Substitutions in a nanobody against a Streptomyces anti-sigma factor antagonist

A lone arginine supplies the only charged side chain in a mostly helical patch on the anti-sigma factor antagonist of Streptomyces sp. col6. Around it lie aliphatic and neutral polar residues, and this patch is the site for a 124-residue nanobody. All the structures described here, and every gain or loss in binding, are computed estimates rather than measurements.

Target sequence: MSPLKITPDETPAGPALQVIGELDYASSAALSLRTEALRLSPGQRLVVDLSGVEFCDSTGITALLAARQHAQAAGATMVLDAVPTHLIRIFTLTGLDQVFTFRPGDLA

Starting nanobody: QVQLVESGGGLVQAGGSLRLSCAASRRLSITDAMAWFRQAPGKEREFVAKILWFFGPTTYGDSVKGRFTISRDKGKNTVYLQMDSLKPEDTAVYYCAAGSIFRSIETEENVDYWGQGTQVTVSS

The predicted pose of the binder on its target:
Amino acid sequence: MSPLKITPDETPAGPALQVIGELDYASSAALSLRTEALRLSPGQRLVVDLSGVEFCDSTGITALLAARQHAQAAGATMVLDAVPTHLIRIFTLTGLDQVFTFRPGDLA
Amino acid sequence: QVQLVESGGGLVQAGGSLRLSCAASRRLSITDAMAWFRQAPGKEREFVAKILWFFGPTTYGDSVKGRFTISRDKGKNTVYLQMDSLKPEDTAVYYCAAGSIFRSIETEENVDYWGQGTQVTVSS
Repeated sequence: MSPLKITPDETPAGPALQVIGELDYASSAALSLRTEALRLSPGQRLVVDLSGVEFCDSTGITALLAARQHAQAAGATMVLDAVPTHLIRIFTLTGLDQVFTFRPGDLA
Repeated sequence: QVQLVESGGGLVQAGGSLRLSCAASRRLSITDAMAWFRQAPGKEREFVAKILWFFGPTTYGDSVKGRFTISRDKGKNTVYLQMDSLKPEDTAVYYCAAGSIFRSIETEENVDYWGQGTQVTVSS
């Protein structure tokens, strides 16, 4: 079990978070706390890089949905980047591919 | 515990329309999915339509696609089924269903809560 690590960054369009490790029951609160602490302005993008996510369960996905709603409440847009294939399959099966916004080319 | 209360059933001529309503007893959340099922006499309960409660994406059974529309009013905590171009084959008891977005409630075994059902009868 890898501990969750969240690395912040800044882009011209807004903040970014690189999420590394397991996003699950034990770790999802860390993501929620980090996203709630972000300062987001209308028109900005919050990029969440999932390339390092080794495992994500329903609790982890719920935290991603909550982060999306946090950005939306601030007038910003959350964008998922580098989503692993196993997560894309879960999103497709649940219909969440129609809910999340992805970087161009990450989801066909 | 969630109580689901259906209404809007009745008798209608073929080609007509009906709108079913289902009110939930508690506020539904971002992880809830809602669905309609139906059961005709002598047949198994069949999936009709599903909506991700908070986010809106919908799925329809093949026999009703293009004729039925599932929707919701988050403020009234209510899901609807608009049934257009009704056929005698649509005659059934219609059930409201609730469950998690993380399980396919298109399968009745994954449904957490059922309504009491409302009768829809389509005459020719």

Residues are numbered sequentially along each chain, not by an antibody scheme. In the starting model, the binder's CDR2 loop sets F54 against target Q69, F55 against target L65, R68 and V99, and P57 against target Q98 and V99. From CDR3, F102 rests on target S58 and I61. Each step makes substitutions in the best binder so far, called the current lead.

Step 1 makes F55M in CDR2, and interaction with the target is predicted to be strongly disfavoured. The phenylalanine lies against target L65, R68 and V99, whereas the methionine variant cannot be placed reliably. Methionine is also hydrophobic, so the loss suggests that this spot needs a broad, rigid ring as well as oily character. F55 stays.

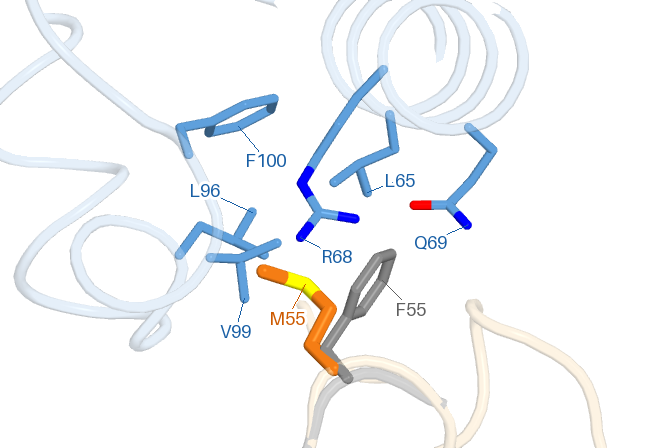
F55M overlaid on the earlier pose, with the old side chain gray, the new one orange and target residues, including L65, R68 and V99, blue. The close-ups each come from a single predicted structure, whose polar contacts are dashed; only those that persist from model to model count as bonds in the text.

Step 2 tries I101H in CDR3, and one would expect it to bind far more weakly than the current lead. The isoleucine only grazes target L65, T94 and L96, yet with histidine no dependable complex emerges. A polar ring may be a poor neighbour for two leucines. The substitution is dropped.

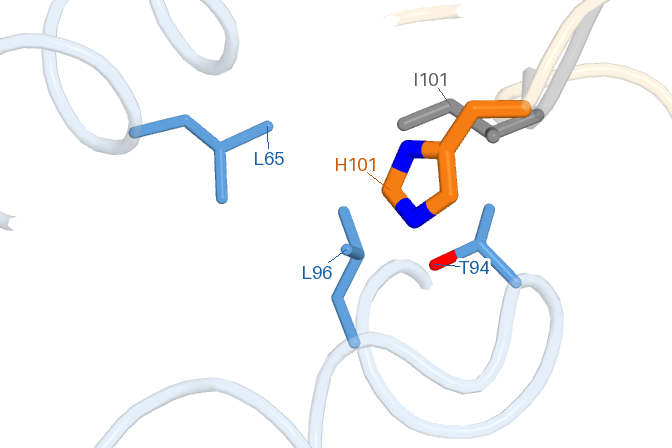
I101H overlaid on the earlier pose, beside target L65, T94 and L96.

Step 3 pairs F55W in CDR2 with R103E in CDR3, which in the calculations appears to boost binding. Tryptophan keeps the contacts with target L65, R68 and V99, and binder T31 in CDR1 now settles against target T62. Position 103 has no lasting contact with either side chain. The larger ring may cover the patch more fully, but the charge reversal could also matter, so neither takes the credit alone. Both pass into the current lead.

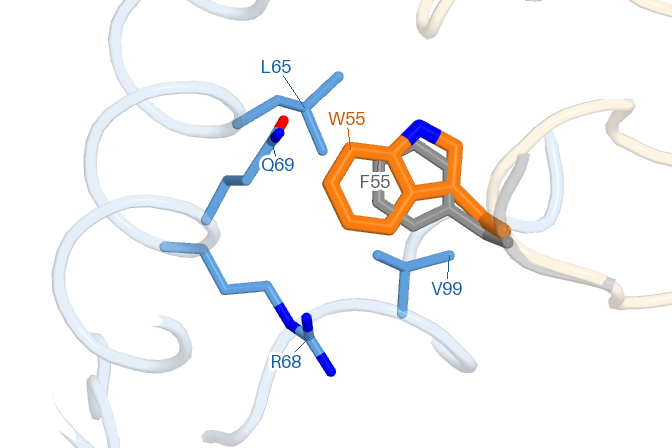
F55W with target L65, R68, Q69 and V99.

Step 4 combines P57Y and F102Y, and the variant is modelled as binding much less tightly than the current lead. Proline meets target Q98 and V99, and phenylalanine meets target S58 and I61, but the placement of the two tyrosines is uncertain. Either a loosened CDR2 backbone or an added hydroxyl in CDR3 could be responsible. Neither is kept.

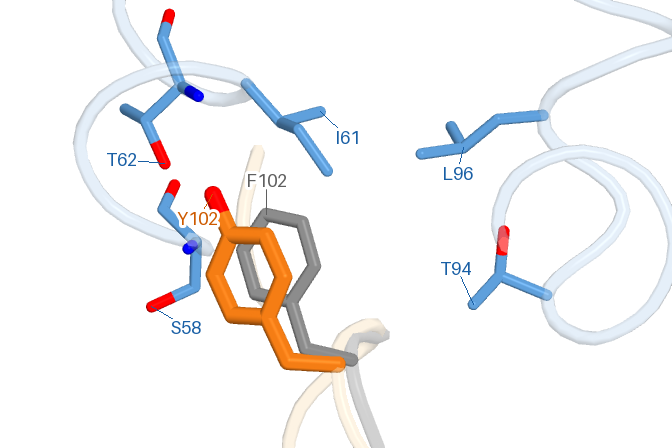
F102Y overlaid on the earlier pose, near target S58, I61 and T62.

Step 5 introduces T31D and P57I, under which the computed interaction is heavily disfavoured. The threonine's contact with target T62 and the proline's with target Q98 and V99 give way to an unsettled model. Aspartate would bring a charge to a neutral surface, and isoleucine lacks proline's backbone constraint, though their effects cannot be separated. The current lead stands.

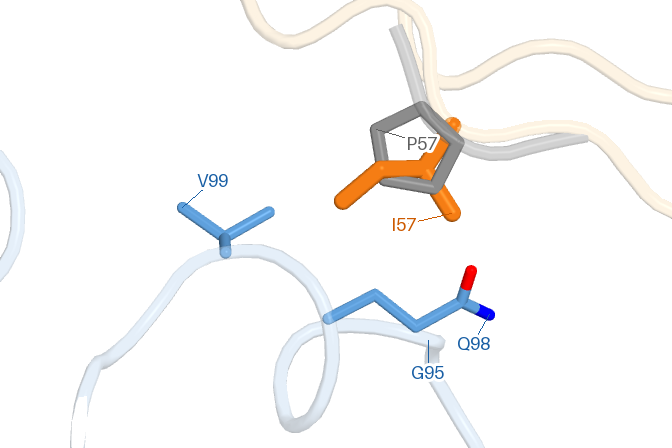
P57I overlaid on the earlier pose, beside target G95, Q98 and V99.

Step 6 makes W55L and F102L, and much weaker binding is expected. The two rings cover different parts of the target, one at L65, R68 and V99 and the other at S58 and I61. With leucines there is no trustworthy arrangement, perhaps because smaller side chains cannot span these surfaces. Both rings remain.

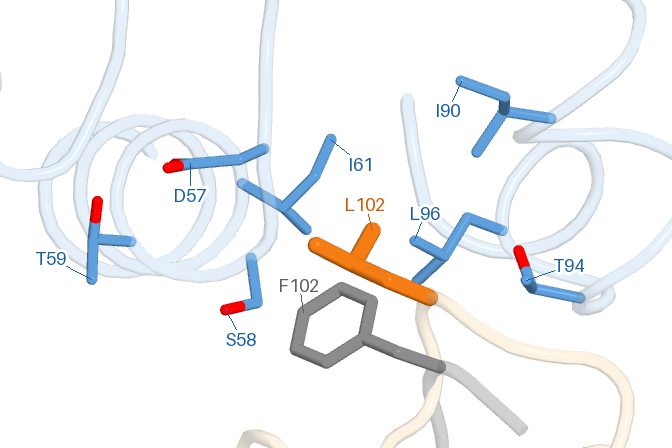
F102L among target residues including S58, I61, T94 and L96.

Step 7 joins K50L in CDR2 to F102Y, which appears to compromise predicted binding severely. The lysine just brushes target T94, the phenylalanine lies on target S58 and I61, and the variant's contacts are unresolved. F102Y has now featured in two large losses, which casts suspicion on its hydroxyl without isolating it. The pair is discarded.

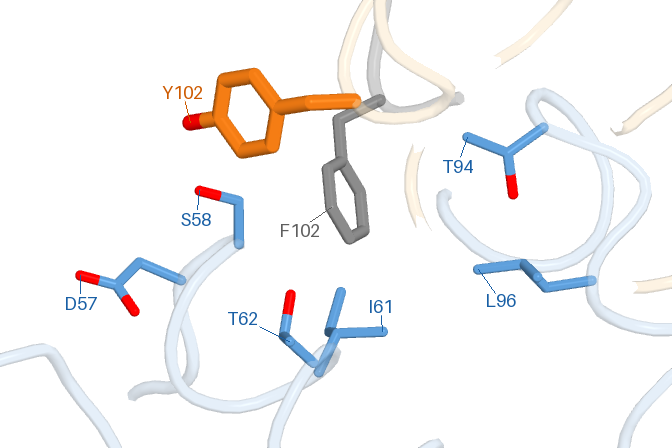
F102Y overlaid on the earlier pose, with target D57, S58, I61 and their neighbours.

Step 8 puts L52F and W55L into CDR2, giving a variant predicted to bind far less tightly than the current lead. Binder L52 sits against target G95, a loop residue, while W55 covers target L65, R68 and V99. The variant finds no clear position. Glycine lets a partner approach the backbone closely, so a ring at 52 might crowd it, although shrinking residue 55 could be enough. Neither change is retained.

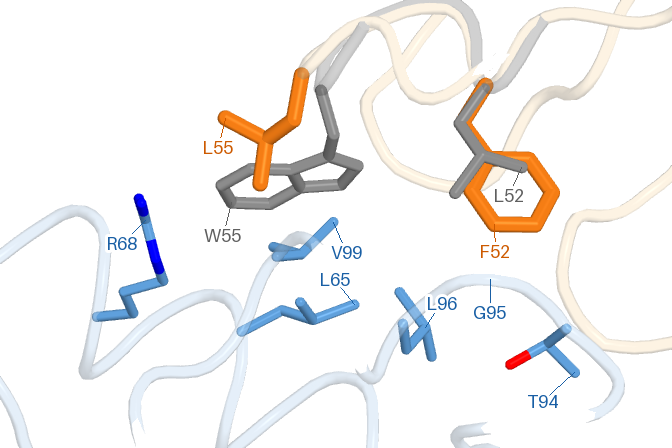
W55L and L52F overlaid on the earlier pose, near target L65, R68, G95 and V99.

Step 9 tests L52Y and W55Y, and the modelled interaction is strongly disfavoured. The old contacts, with target G95 and with target L65, R68 and V99, have no reliable counterpart. An aromatic ring at 55 is thus not sufficient in this pairing, and bulk at 52 or either new hydroxyl may be the obstacle. The current lead is unchanged.

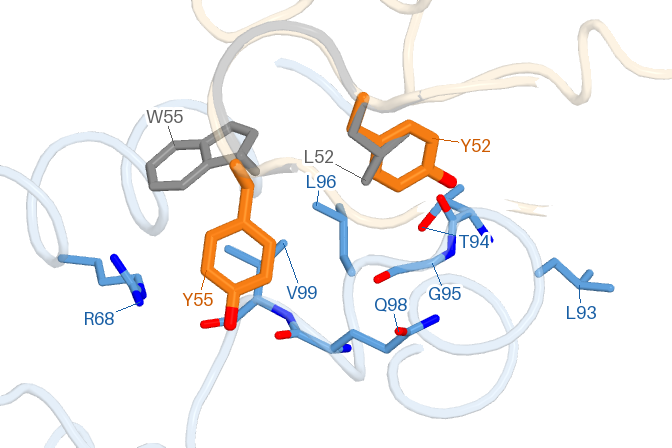
W55Y and L52Y overlaid on the earlier pose, near target R68, G95 and V99.

Step 10 makes I101L alone, and one would expect much weaker binding. In the current lead the isoleucine presses on target L96, while the leucine variant has no well-defined complex. The two residues share the same size and similar hydrophobicity, so shape is the likely issue. Isoleucine branches right next to the backbone, a feature that leucine and histidine both lack. I101 stays.

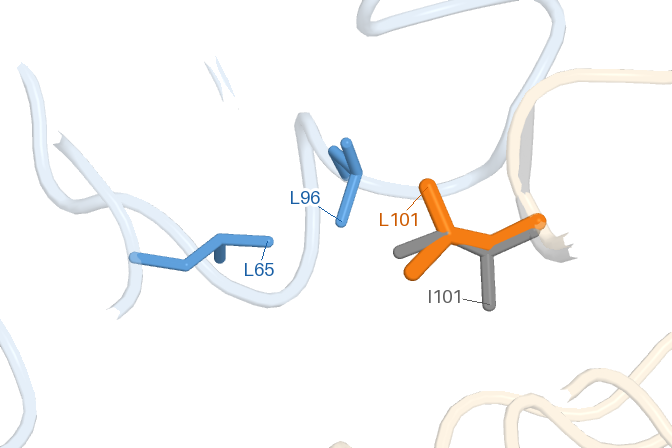
I101L overlaid on the earlier pose, beside target L65 and L96.

Step 11 couples S29N in CDR1 with P57G, which by computation appears to weaken binding greatly. The serine has no regular partner on the target, the proline touches target Q98 and V99, and the variant's placement is doubtful. Glycine removes that contact surface and frees the backbone, making it the likelier cause, though an unproven one. Both are set aside.

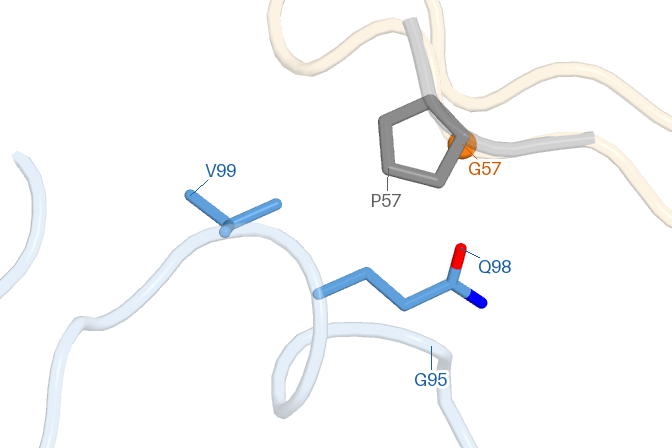
P57G overlaid on the earlier pose, with target G95, Q98 and V99.

Step 12 brings T31S and W55L, and the variant is computed to bind much less tightly than the current lead. Both trim side chains that touch the target, at T62 and at L65, R68 and V99 respectively, and no firm pose results. W55L has fared badly with three different partners, which points to a need for a large ring at 55. The current lead carries on.

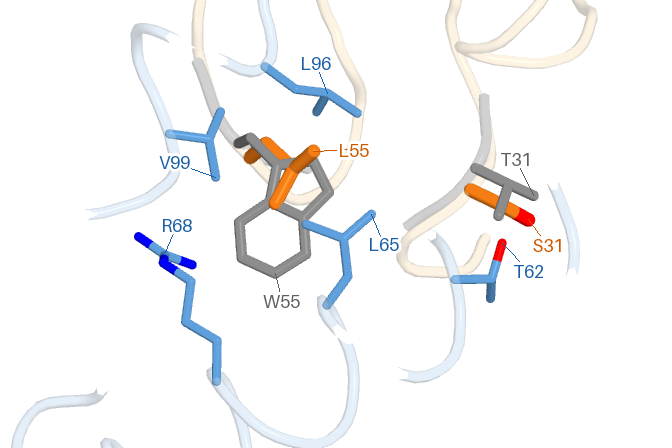
W55L and T31S with target T62, L65, R68, L96 and V99.

Step 13 makes I30L in CDR1, and interaction with the target is predicted to be favoured. Isoleucine only skims target L65 and Q69, whereas leucine sits properly against L65. Moving the branch one carbon outward seems to bring hydrophobic surface within reach. The same exchange is costly at binder position 101, so a conservative substitution has to be judged in its setting. L30 joins the current lead.

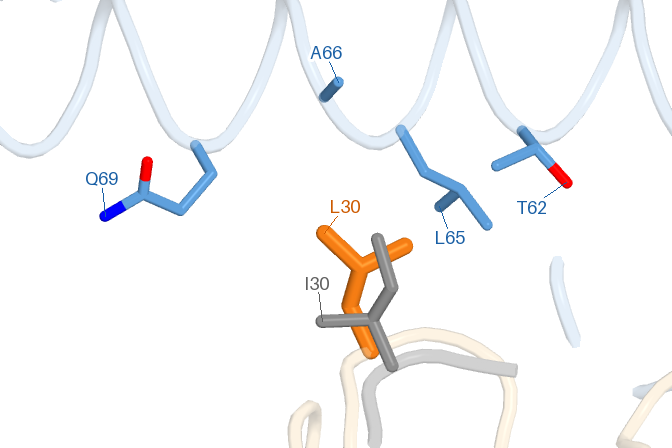
I30L with target T62, L65, A66 and Q69.

Step 14 changes CDR3 with S104Q and D112A, and one would expect tighter binding than with the current lead. Serine makes no persistent contact, while the longer glutamine lightly reaches target L93. Residue 112 has no steady contact before or after. So faint a touch hardly explains the gain, and removing a charge may act indirectly. Both substitutions are carried forward.

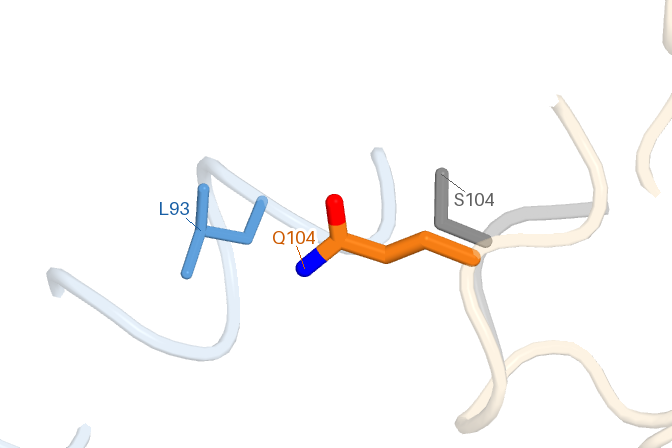
S104Q beside target L93.

Step 15 applies W55E and F102I, which in the model appears to compromise binding badly. The rings lying on target L65, R68 and V99 and on target S58 and I61 are gone, and no secure pose replaces them. Glutamate might seem a natural partner for R68, but it would also put a charge beside leucine and valine. The pair is not adopted.

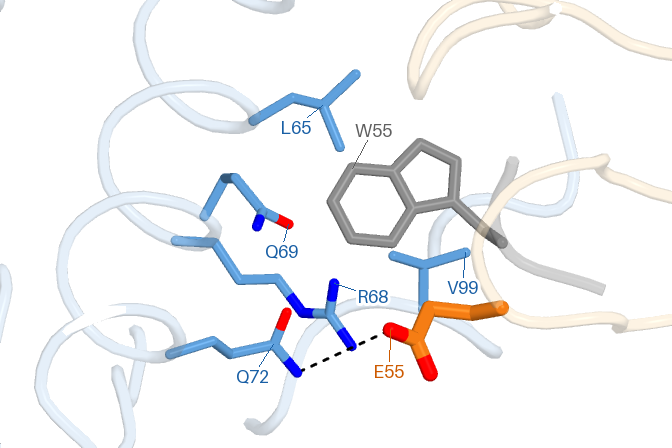
W55E with target L65, R68, Q69, Q72 and V99.

Step 16 tries L52P with F102H, a variant predicted to bind far less tightly than the current lead. Leucine's contact with target G95 and phenylalanine's with target S58 and I61 cannot be traced in the uncertain model. Proline may distort CDR2, and histidine offers target I61 a smaller, more polar ring. Neither goes forward.

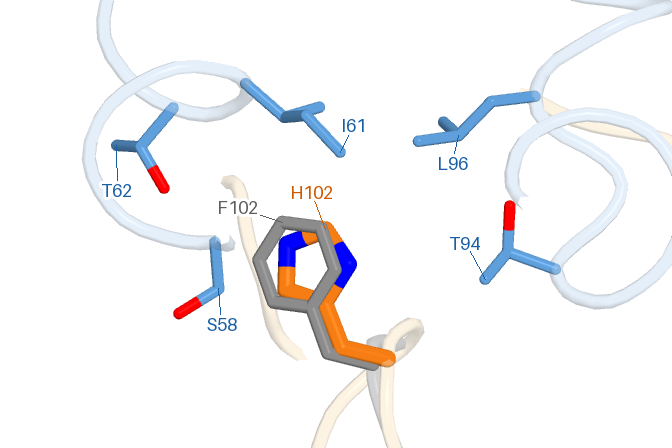
F102H overlaid on the earlier pose, near target S58, I61 and T62.

Step 17 makes L52F and W55F, under which the computed interaction is sharply disfavoured. The current lead engages target G95, L65, R68 and V99 through these positions, but the variant cannot be positioned with confidence. Since phenylalanine at 55 supports a complex in the starting design, crowding at 52 is the more plausible cause. L52 and W55 stay.

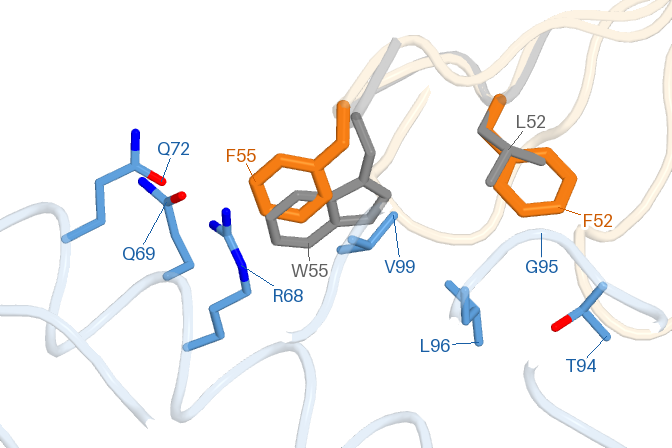
W55F and L52F overlaid on the earlier pose, near target R68, G95 and V99.

Step 18 combines L30M and F102E, and far weaker binding is expected. Leucine's fit against target L65 and phenylalanine's against target S58 and I61 yield to an ill-defined complex. Burying a carboxylate next to I61 would probably be costly, while methionine's share is unknown. The current lead is retained.

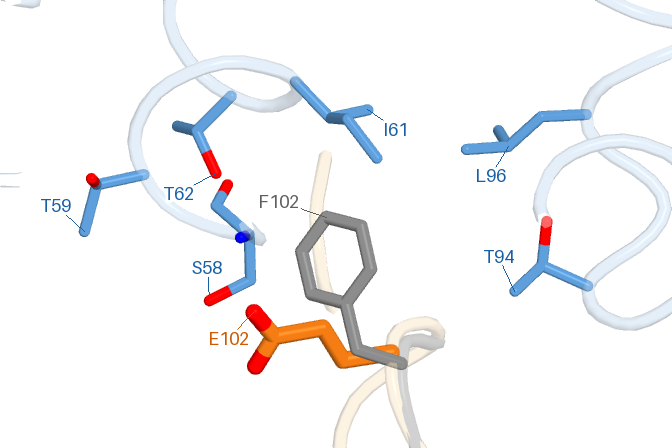
F102E overlaid on the earlier pose, among target residues including S58, I61 and L96.

Step 19 alters CDR2 with F54M and P57T, which appears to cut predicted binding steeply. Where phenylalanine leans on target Q69, methionine scarcely reaches it, and threonine keeps proline's contact with target Q98 but loses V99. Thinner packing on both sides of binder W55 is a reasonable explanation. Neither substitution is kept.

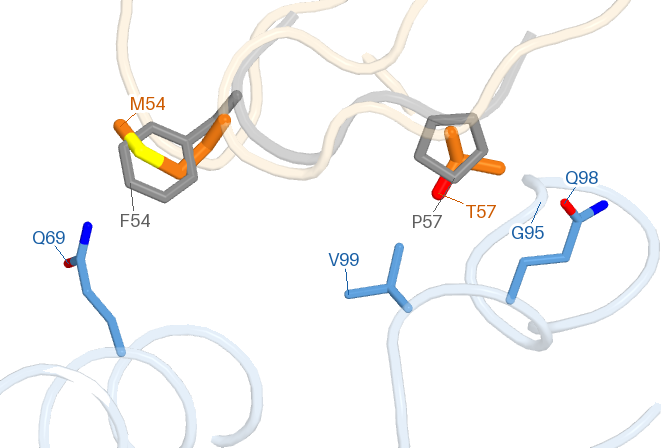
P57T and F54M with target Q69, G95, Q98 and V99.

The best design overall is the one from step 14, carrying I30L, F55W, R103E, S104Q and D112A. It is predicted to bind far better than the starting nanobody, and its interface is modelled with confidence.

Final nanobody: QVQLVESGGGLVQAGGSLRLSCAASRRLSLTDAMAWFRQAPGKEREFVAKILWFWGPTTYGDSVKGRFTISRDKGKNTVYLQMDSLKPEDTAVYYCAAGSIFEQIETEENVAYWGQGTQVTVSS

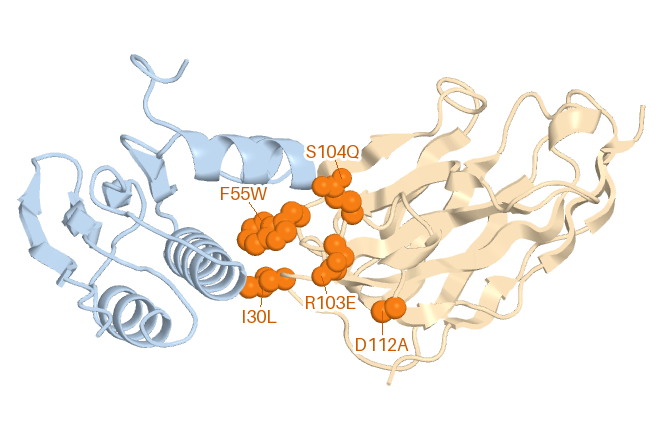
The whole final complex, with the target pale blue, the binder pale orange and the side chains that differ from the start as orange spheres.

For this target, the predictions favour closely fitted, largely hydrophobic side chains from all three binder loops. CDR2 does best with a large aromatic at 55, tryptophan in the best design, across target L65, R68 and V99. Around it, binder L52 meets target G95, F54 meets target Q69, and P57 meets target Q98 and V99. CDR3 wants isoleucine at 101 against target L96 and phenylalanine at 102 against target S58 and I61. In CDR1, leucine is favoured over isoleucine at 30 for reaching target L65, with T31 alongside on target T62.

The predictions argue against non-aromatic residues at 55, histidine or leucine at 101, rings at 52, replacing P57 or F102, and acidic side chains at packed positions, even beside the target's arginine. Of these warnings, only F55M and the two at 101 rest on single substitutions, and the others come from pairs. The predicted gains all preserve the existing packing, with substitutions that enlarge a ring, reshape a lightly touching side chain or alter positions with little direct contact.